Reading a minibinder's interface with a smelt caspase

The starting design is a 92-residue minibinder that lays its β-strands across a mostly helical face of caspase b-like isoform X2 from Osmeridae, possibly just one domain of that protein. Every structure and binding outcome here is computed, not measured.

Target: MATFKLLKILEGLELKELKEFQWHLCQGADSFEAIPRGRMERLDRQDTVDLMVRKWPENAKAVTLEILRKMDQNGLAERLVVQSRA

Starting binder: SNKKVLYTVKKKDKKGKPVFMLFAFDEGGNARINIAVFGGAVSKKTQKRALKRLLKLLKKYADSVKIFRDDDDLVLEATMSKKKAKKLKKEL

A model of the two together, with the target as the first chain:
Amino acid sequence: MATFKLLKILEGLELKELKEFQWHLCQGADSFEAIPRGRMERLDRQDTVDLMVRKWPENAKAVTLEILRKMDQNGLAERLVVQSRA
Amino acid sequence: SNKKVLYTVKKKDKKGKPVFMLFAFDEGGNARINIAVFGGAVSKKTQKRALKRLLKLLKKYADSVKIFRDDDDLVLEATMSKKKAKKLKKEL
């Protein structure tokens, strides 16, 4: 998954929403392992994307979609799913 | 702006790897179904099997079906009535 596409999605989050997204990364889910909270401190959007892509080079899009769904960020989730049409 | 969603469905393989994620968006009189069928973490055989089943289901319920490629993923887009979208959920 291209890092740029995920970055454009995270740019759609306000700062407090970015922190919520990062909180979900620290919680993990049945589909992805939690990232230790210490690694998330002071990360901006680009750092967060870089970390996700490094940890899940083949799954970062799926992880992002799952978190956006949990956050009810349905517009961003739609954009990520259909972004390839453009 | 939050996009209105009727439901979502996610599927994993037996190893816990994501296979697809489906969103049923509410578009007033109809539903728009968008599905990311993931290819990176699962085998091409698993991806194609999921695609084949999803296409069979979409052809049963959808008024239109489109397919696109996004890197290793396949993206399905379909339109159907909300009633048919609810029936689709039961078979997923």
């Amino acid at each position: 998954m291209a890092t740029f596409k995920l970055l454009k999605i995270l740019e759609g989050l306000e700062l407090k929403e970015l922190k919520e997204f990062q909180w979900h990364l620290c919680q993990g889910a049945d589909s992805f392992e939690a990232i230790p909270r210490g690694r998330m401190e002071r990360l901006d959007r680009q750092d967060t994307v870089d970390l996700m892509v490094r940890k899940w080079p083949e799954n970062a899009k799926a992880v992002t979609l799952e978190i956006l769904r949990k956050m009810d960020q349905n517009g961003l989730a739609e954009r990520l799913v259909v972004q390839s049409r453009a | 702006s939050n996009k209105k969603v009727l439901y979502t469905v996610k599927k994993k393989d037996k190893k816990g790897k994501p296979v697809f994620m489906l969103f049923a968006f509410d578009e007033g009189g109809n539903a728009r179904i968008n599905i990311a069928v993931f290819g990176g973490a699962v085998s091409k055989k698993t991806q194609k099997r999921a695609l084949k089943r999803l296409l069979k289901l979409l052809k049963k319920y959808a008024d239109s079906v489109k397919i696109f490629r996004d890197d290793d993923d396949l993206v399905l887009e379909a339109t159907m009535s909300k009633k048919k979208a609810k029936k689709l959920k039961k078979e997923l």

Binder M21, F23 and F38 gather around target L65, with F23 also reaching target V81. Nearby, binder D70 forms salt bridges with target K5 and K61, binder D73 with target K61, and binder E77 with target R85. Changes are always in the binder, and each mutant is compared with the parent, the best design so far.

If F38→D/D70→Q went into the binder, would the modelled complex be more or less stable? Much less stable. The parent's F38 covers target K61, A62 and L65, while its D70 pairs with target lysines. The mutant gives up both a nonpolar ring and those salt bridges, but it cannot be placed reliably, so the cause is uncertain.

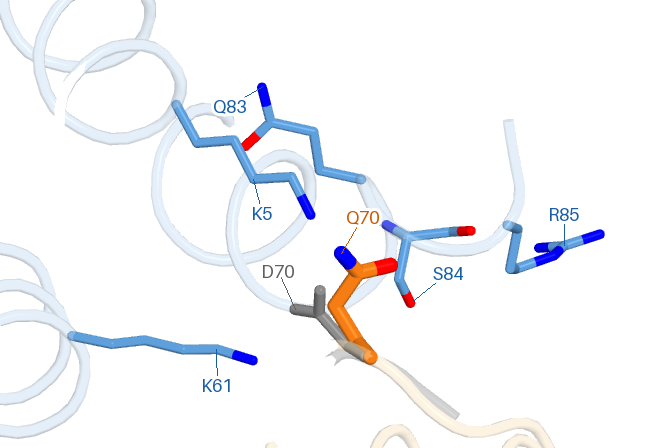
D70→Q overlaid on the parent's pose near target K5, K61 and S84, with the old side chain gray, the new one orange and target residues blue. In every panel, a dashed line is a polar contact in that particular model; some don't hold up in repeat predictions, and the text doesn't count them.

Is M21→R/F68→Y predicted to lose affinity? Yes, a great deal, and no dependable pose emerges. Binder M21 normally rests against target L65 and E66, and binder F68 against target R85. A charge beside the leucine may be costly, though the added hydroxyl could also contribute.

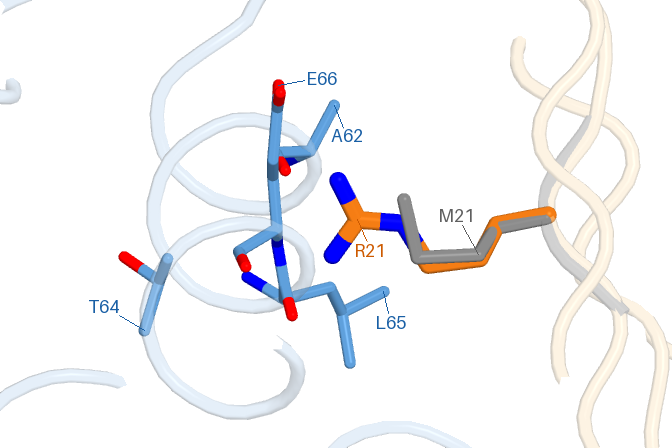
M21→R overlaid on the parent's pose near target A62, L65 and E66.

Before N34→Q/D73→P is ordered, should we expect it to hurt binding? Yes, severely, leaving the binding mode unclear. Binder N34 only grazes target V81 and V82, whereas binder D73 bridges to target K61. Proline removes that charge and may distort the strand.

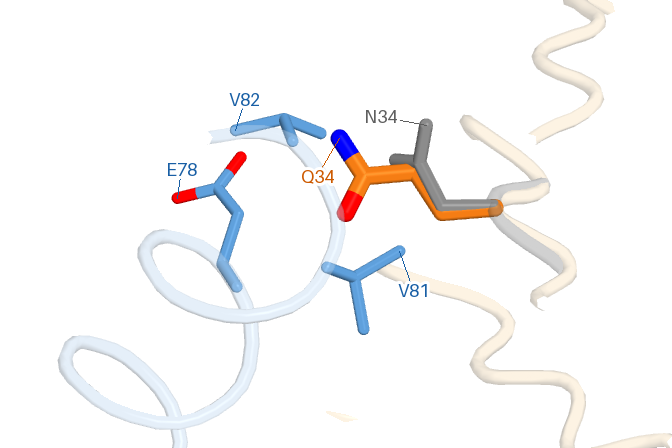
N34→Q overlaid on the parent's pose near target E78, V81 and V82.

Is A36→Y/D73→S likely to strengthen binding? No, it probably weakens it. The tyrosine reaches target K61, L65 and V81, far more than alanine did. The serine loses the bridge to target K61, although binder D71 picks one up. These contacts do not clearly explain the decline.

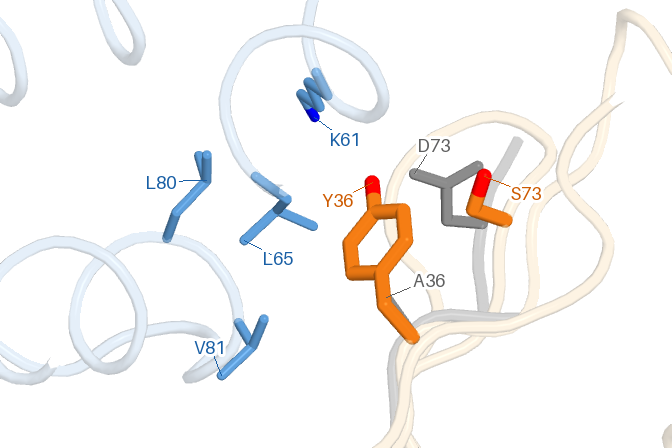
A36→Y/D73→S with target K61, L65 and V81.

With V5→A/F25→R, would the predicted complex be more or less stable? Far less stable, with no trustworthy placement. In the parent, binder V5 touches target N74 and binder F25 lies against target E78. Arginine looks complementary to glutamate, but the lost nonpolar surface may matter more.

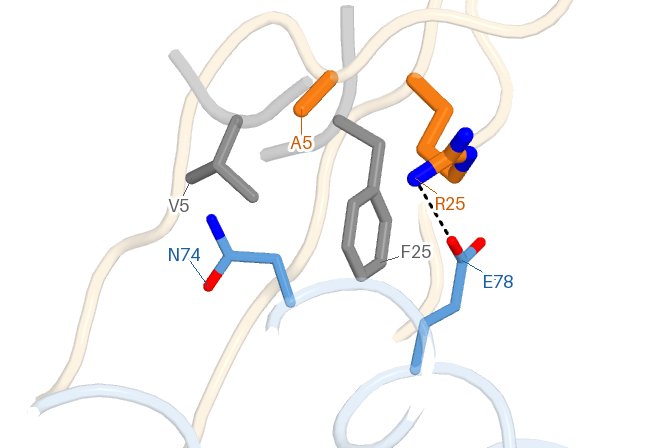
V5→A/F25→R with target N74 and E78.

Does S1→N/F23→W lose affinity in the model? No, it gains affinity and becomes the parent. Tryptophan keeps phenylalanine's contacts with target L65, R69, A77 and V81 and adds a hydrogen bond to target N74, plausibly through its ring NH. Binder N1, unlike the serine, hydrogen-bonds to the backbone of target G12 and G75. Either change could be responsible.

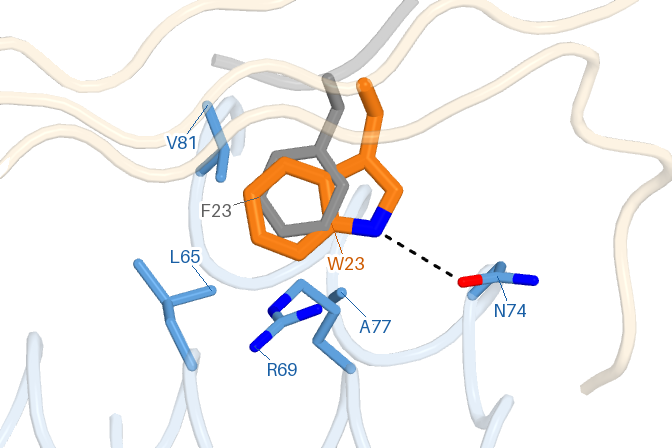
F23→W with target L65, R69, N74, A77 and V81.

Would F25→E/F38→E be expected to hurt binding? Yes, badly, and its position on the target is unresolved. The parent's F25 meets target N74 and E78, and its F38 meets target A62 and L65. One new acid would face another acid and the other a nonpolar patch, both probably poor matches.

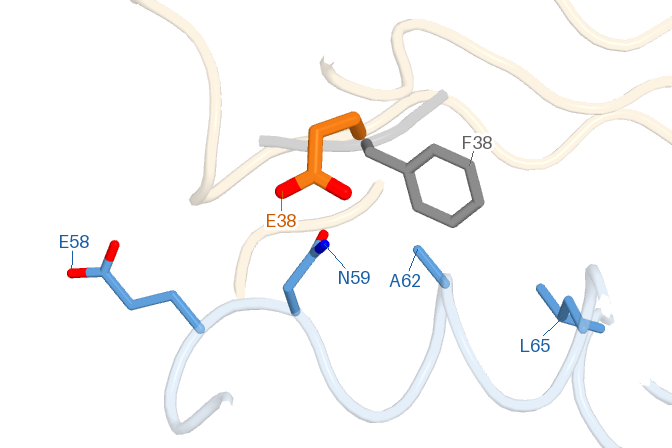
F38→E overlaid on the parent's pose near target E58, N59, A62 and L65.

Is W23→F/A41→P likely to strengthen binding? No, weaker binding is predicted. Phenylalanine gives up the hydrogen bond to target N74, while proline moves into closer contact with target E58 and N59. This fits a benefit from tryptophan, though proline might also strain its loop.

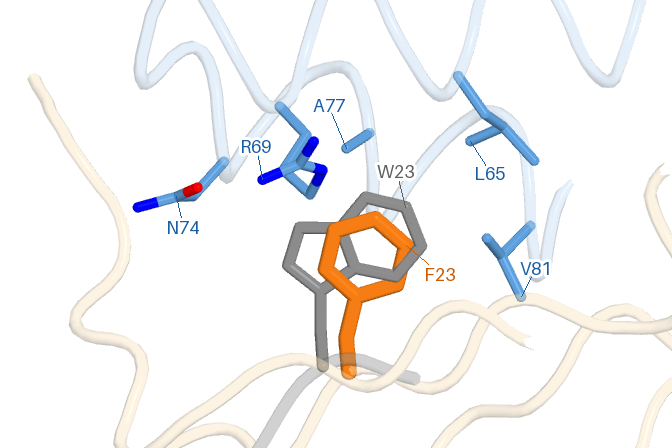
W23→F with target L65, R69, N74, A77 and V81.

Would N34→L/D71→E make the modelled complex more or less stable? More stable, and both changes carry forward. Leucine settles against target E78, V81 and V82, which asparagine only brushed. Binder E71 loses the aspartate's bridge to target K5, so covering the valines is the likelier source of the gain.

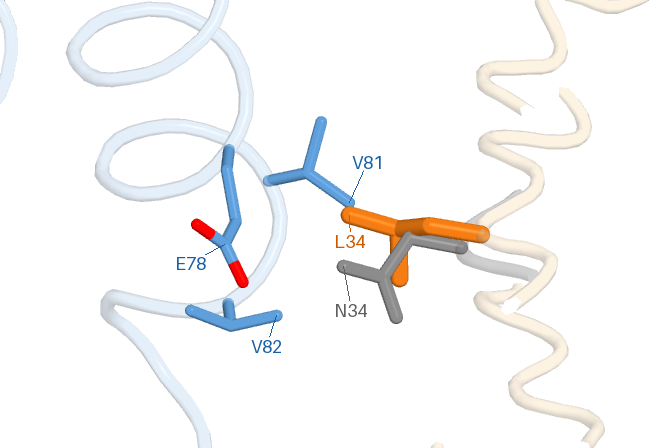
N34→L with target E78, V81 and V82.

Is N2→T/M21→H predicted to lose affinity? Yes, affinity falls. Threonine drops a hydrogen bond to the backbone of target D72. Histidine still touches target L65 and E66, but its rigid, polar ring may suit that spot less well than flexible methionine.

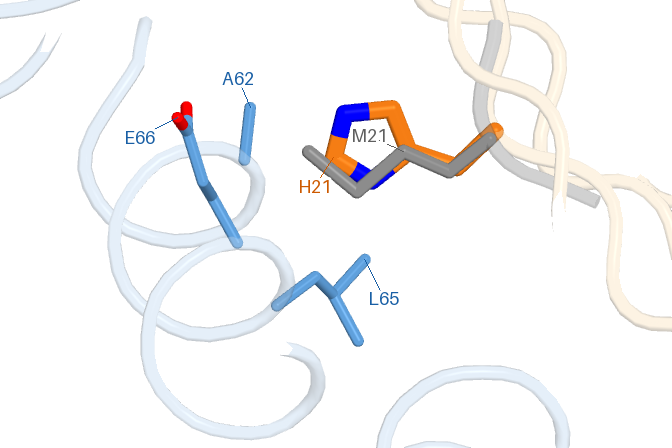
M21→H with target A62, L65 and E66.

Before ordering K10→L/A36→N, should we expect binding to suffer? No, it is predicted to improve, making this the parent. Lysine paired with target E66 but sat near the positive target R69. Leucine lies against both, presumably easing repulsion, while binder K12 takes over the bridge to target E66. Binder N36 keeps alanine's contact with target V81 and hydrogen-bonds to target K61. The gain comes even though binder W23 loses its hydrogen bond.

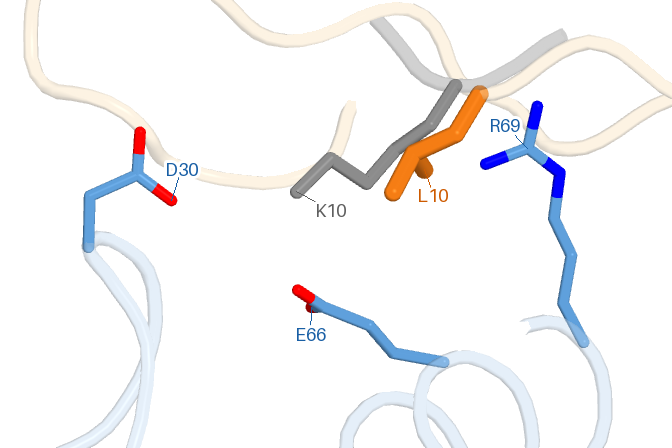
K10→L with target D30, E66 and R69.

Is L34→Y/F38→V likely to strengthen binding? No, it probably weakens it. Tyrosine meets the same target E78, V81 and V82 as leucine. Valine, however, falls short of target L65 and only skims target A62, which suggests it is too small to replace the ring.

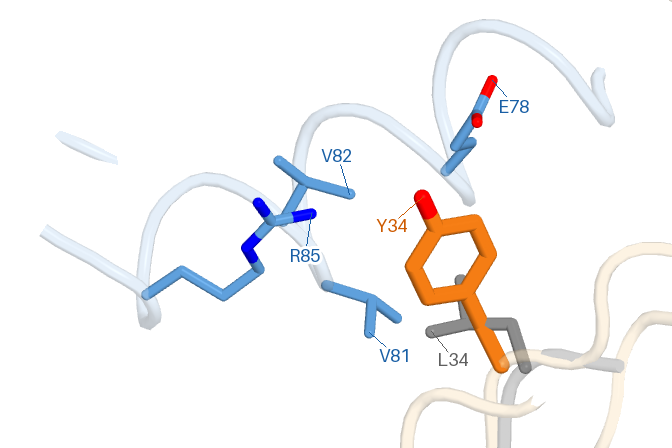
L34→Y with target E78, V81, V82 and R85.

If W23→Y/D70→L went in, would the computed complex be more or less stable? Less stable. Of tryptophan's partners, target L65, N74, A77 and V81, tyrosine keeps only A77. Leucine touches target V82 but forfeits the bridges to target K5 and K61. Either loss might account for the result.

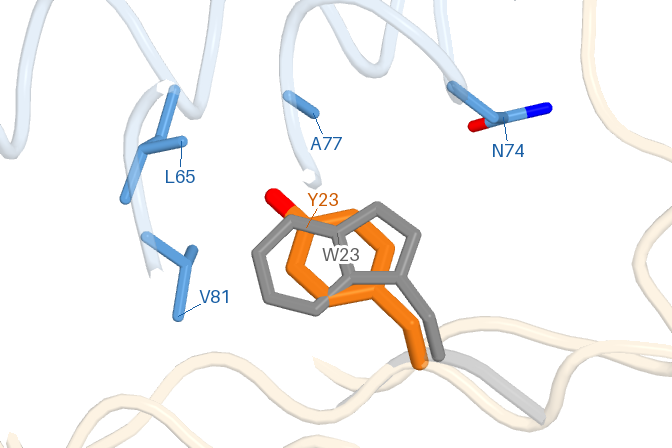
W23→Y with target L65, N74, A77 and V81.

Does N1→S/V9→I lose predicted affinity? No, affinity is about preserved, and the parent stays. Serine exchanges asparagine's contact with target D72 for contacts with target Q73, G75 and L76. Isoleucine, like valine, hardly reaches target R69. The binder's tip seems adaptable.

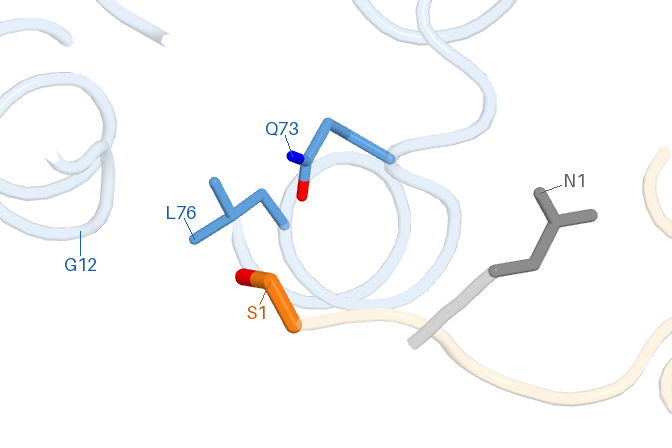
N1→S, with the old binder overlaid on the new pose, near target G12, Q73 and L76.

Should F38→N/E77→R be expected to hurt binding? Yes, predicted binding suffers. Asparagine loses the ring's close fit against target A62 and L65. Arginine abolishes the salt bridge to target R85 and makes no lasting contact, as might be expected of like charges.

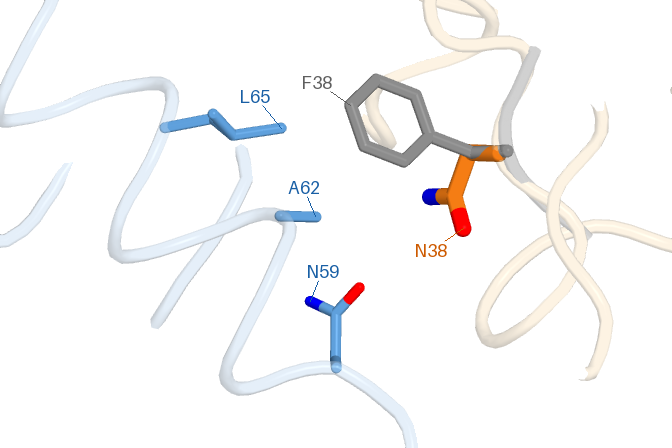
F38→N with target N59, A62 and L65.

Is V9→Q/W23→Y likely to strengthen binding? No, it is probably neutral, so the parent is kept. Glutamine stays at the fringe of target R69. Tyrosine again retains only target A77, while binder N36 and F68 gain contacts with target L65 and V82, respectively. Since tyrosine is tolerated here, D70→L becomes the likelier cause of the W23→Y/D70→L decline.

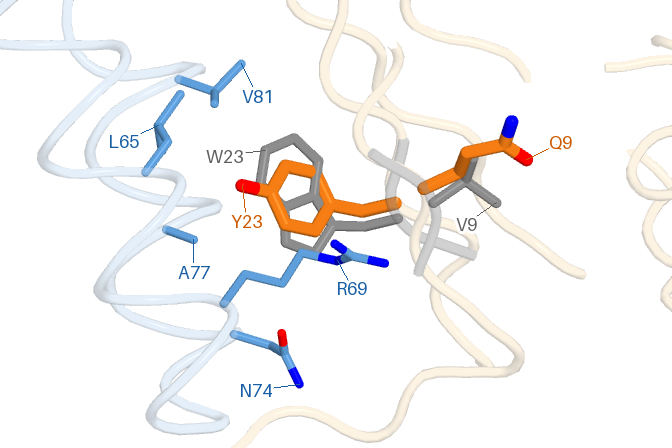
V9→Q/W23→Y with target L65, R69, N74, A77 and V81.

With L34→I/D73→E, would the modelled complex be more or less stable? Much less stable. Isoleucine still meets target V81 and V82 but loses target E78, and glutamate keeps the bridge to target K61. Elsewhere, binder T8 loses a hydrogen bond to target R69. These modest shifts do not explain so large a drop.

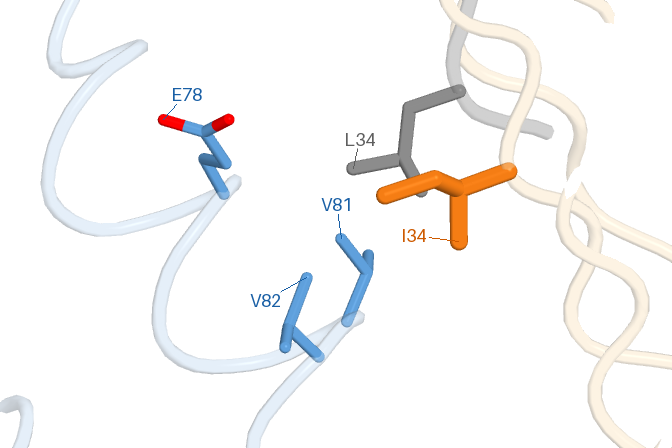
L34→I with target E78, V81 and V82.

The best design overall carries S1→N/K10→L/F23→W/N34→L/A36→N/D71→E. It is predicted to bind far better than the start, and its interface is modelled with confidence.

Final binder: NNKKVLYTVLKKDKKGKPVFMLWAFDEGGNARILINVFGGAVSKKTQKRALKRLLKLLKKYADSVKIFRDEDDLVLEATMSKKKAKKLKKEL

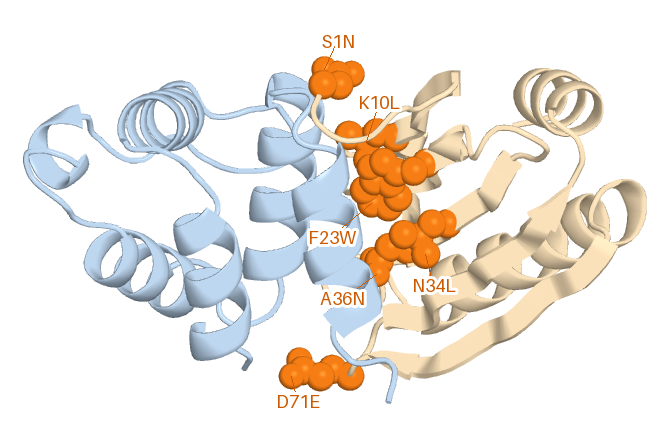
The final complex, with the target pale blue, the binder pale orange and side chains that differ from the start as orange spheres.

Because changes came in pairs, each position's preference is an inference. The predictions favor nonpolar cover over target A62, L65, V81 and V82: methionine at binder 21, tryptophan at 23 (with tyrosine tolerated), leucine at 34 and phenylalanine at 38. They also favor phenylalanine at binder 25 against target E78, leucine at binder 10 beside target R69, and asparagine at binder 36 near target K61. Around this core, they favor aspartates at binder 70 and 73 facing the target's lysines, and glutamate at binder 77 facing target R85. Binder positions 1 and 9 appear more forgiving. The modelled outcomes argue against charges at binder 21, 25 or 38, smaller side chains at 38, removing the acids at 70, 73 or 77, and assuming that a similar side chain is a safe substitute.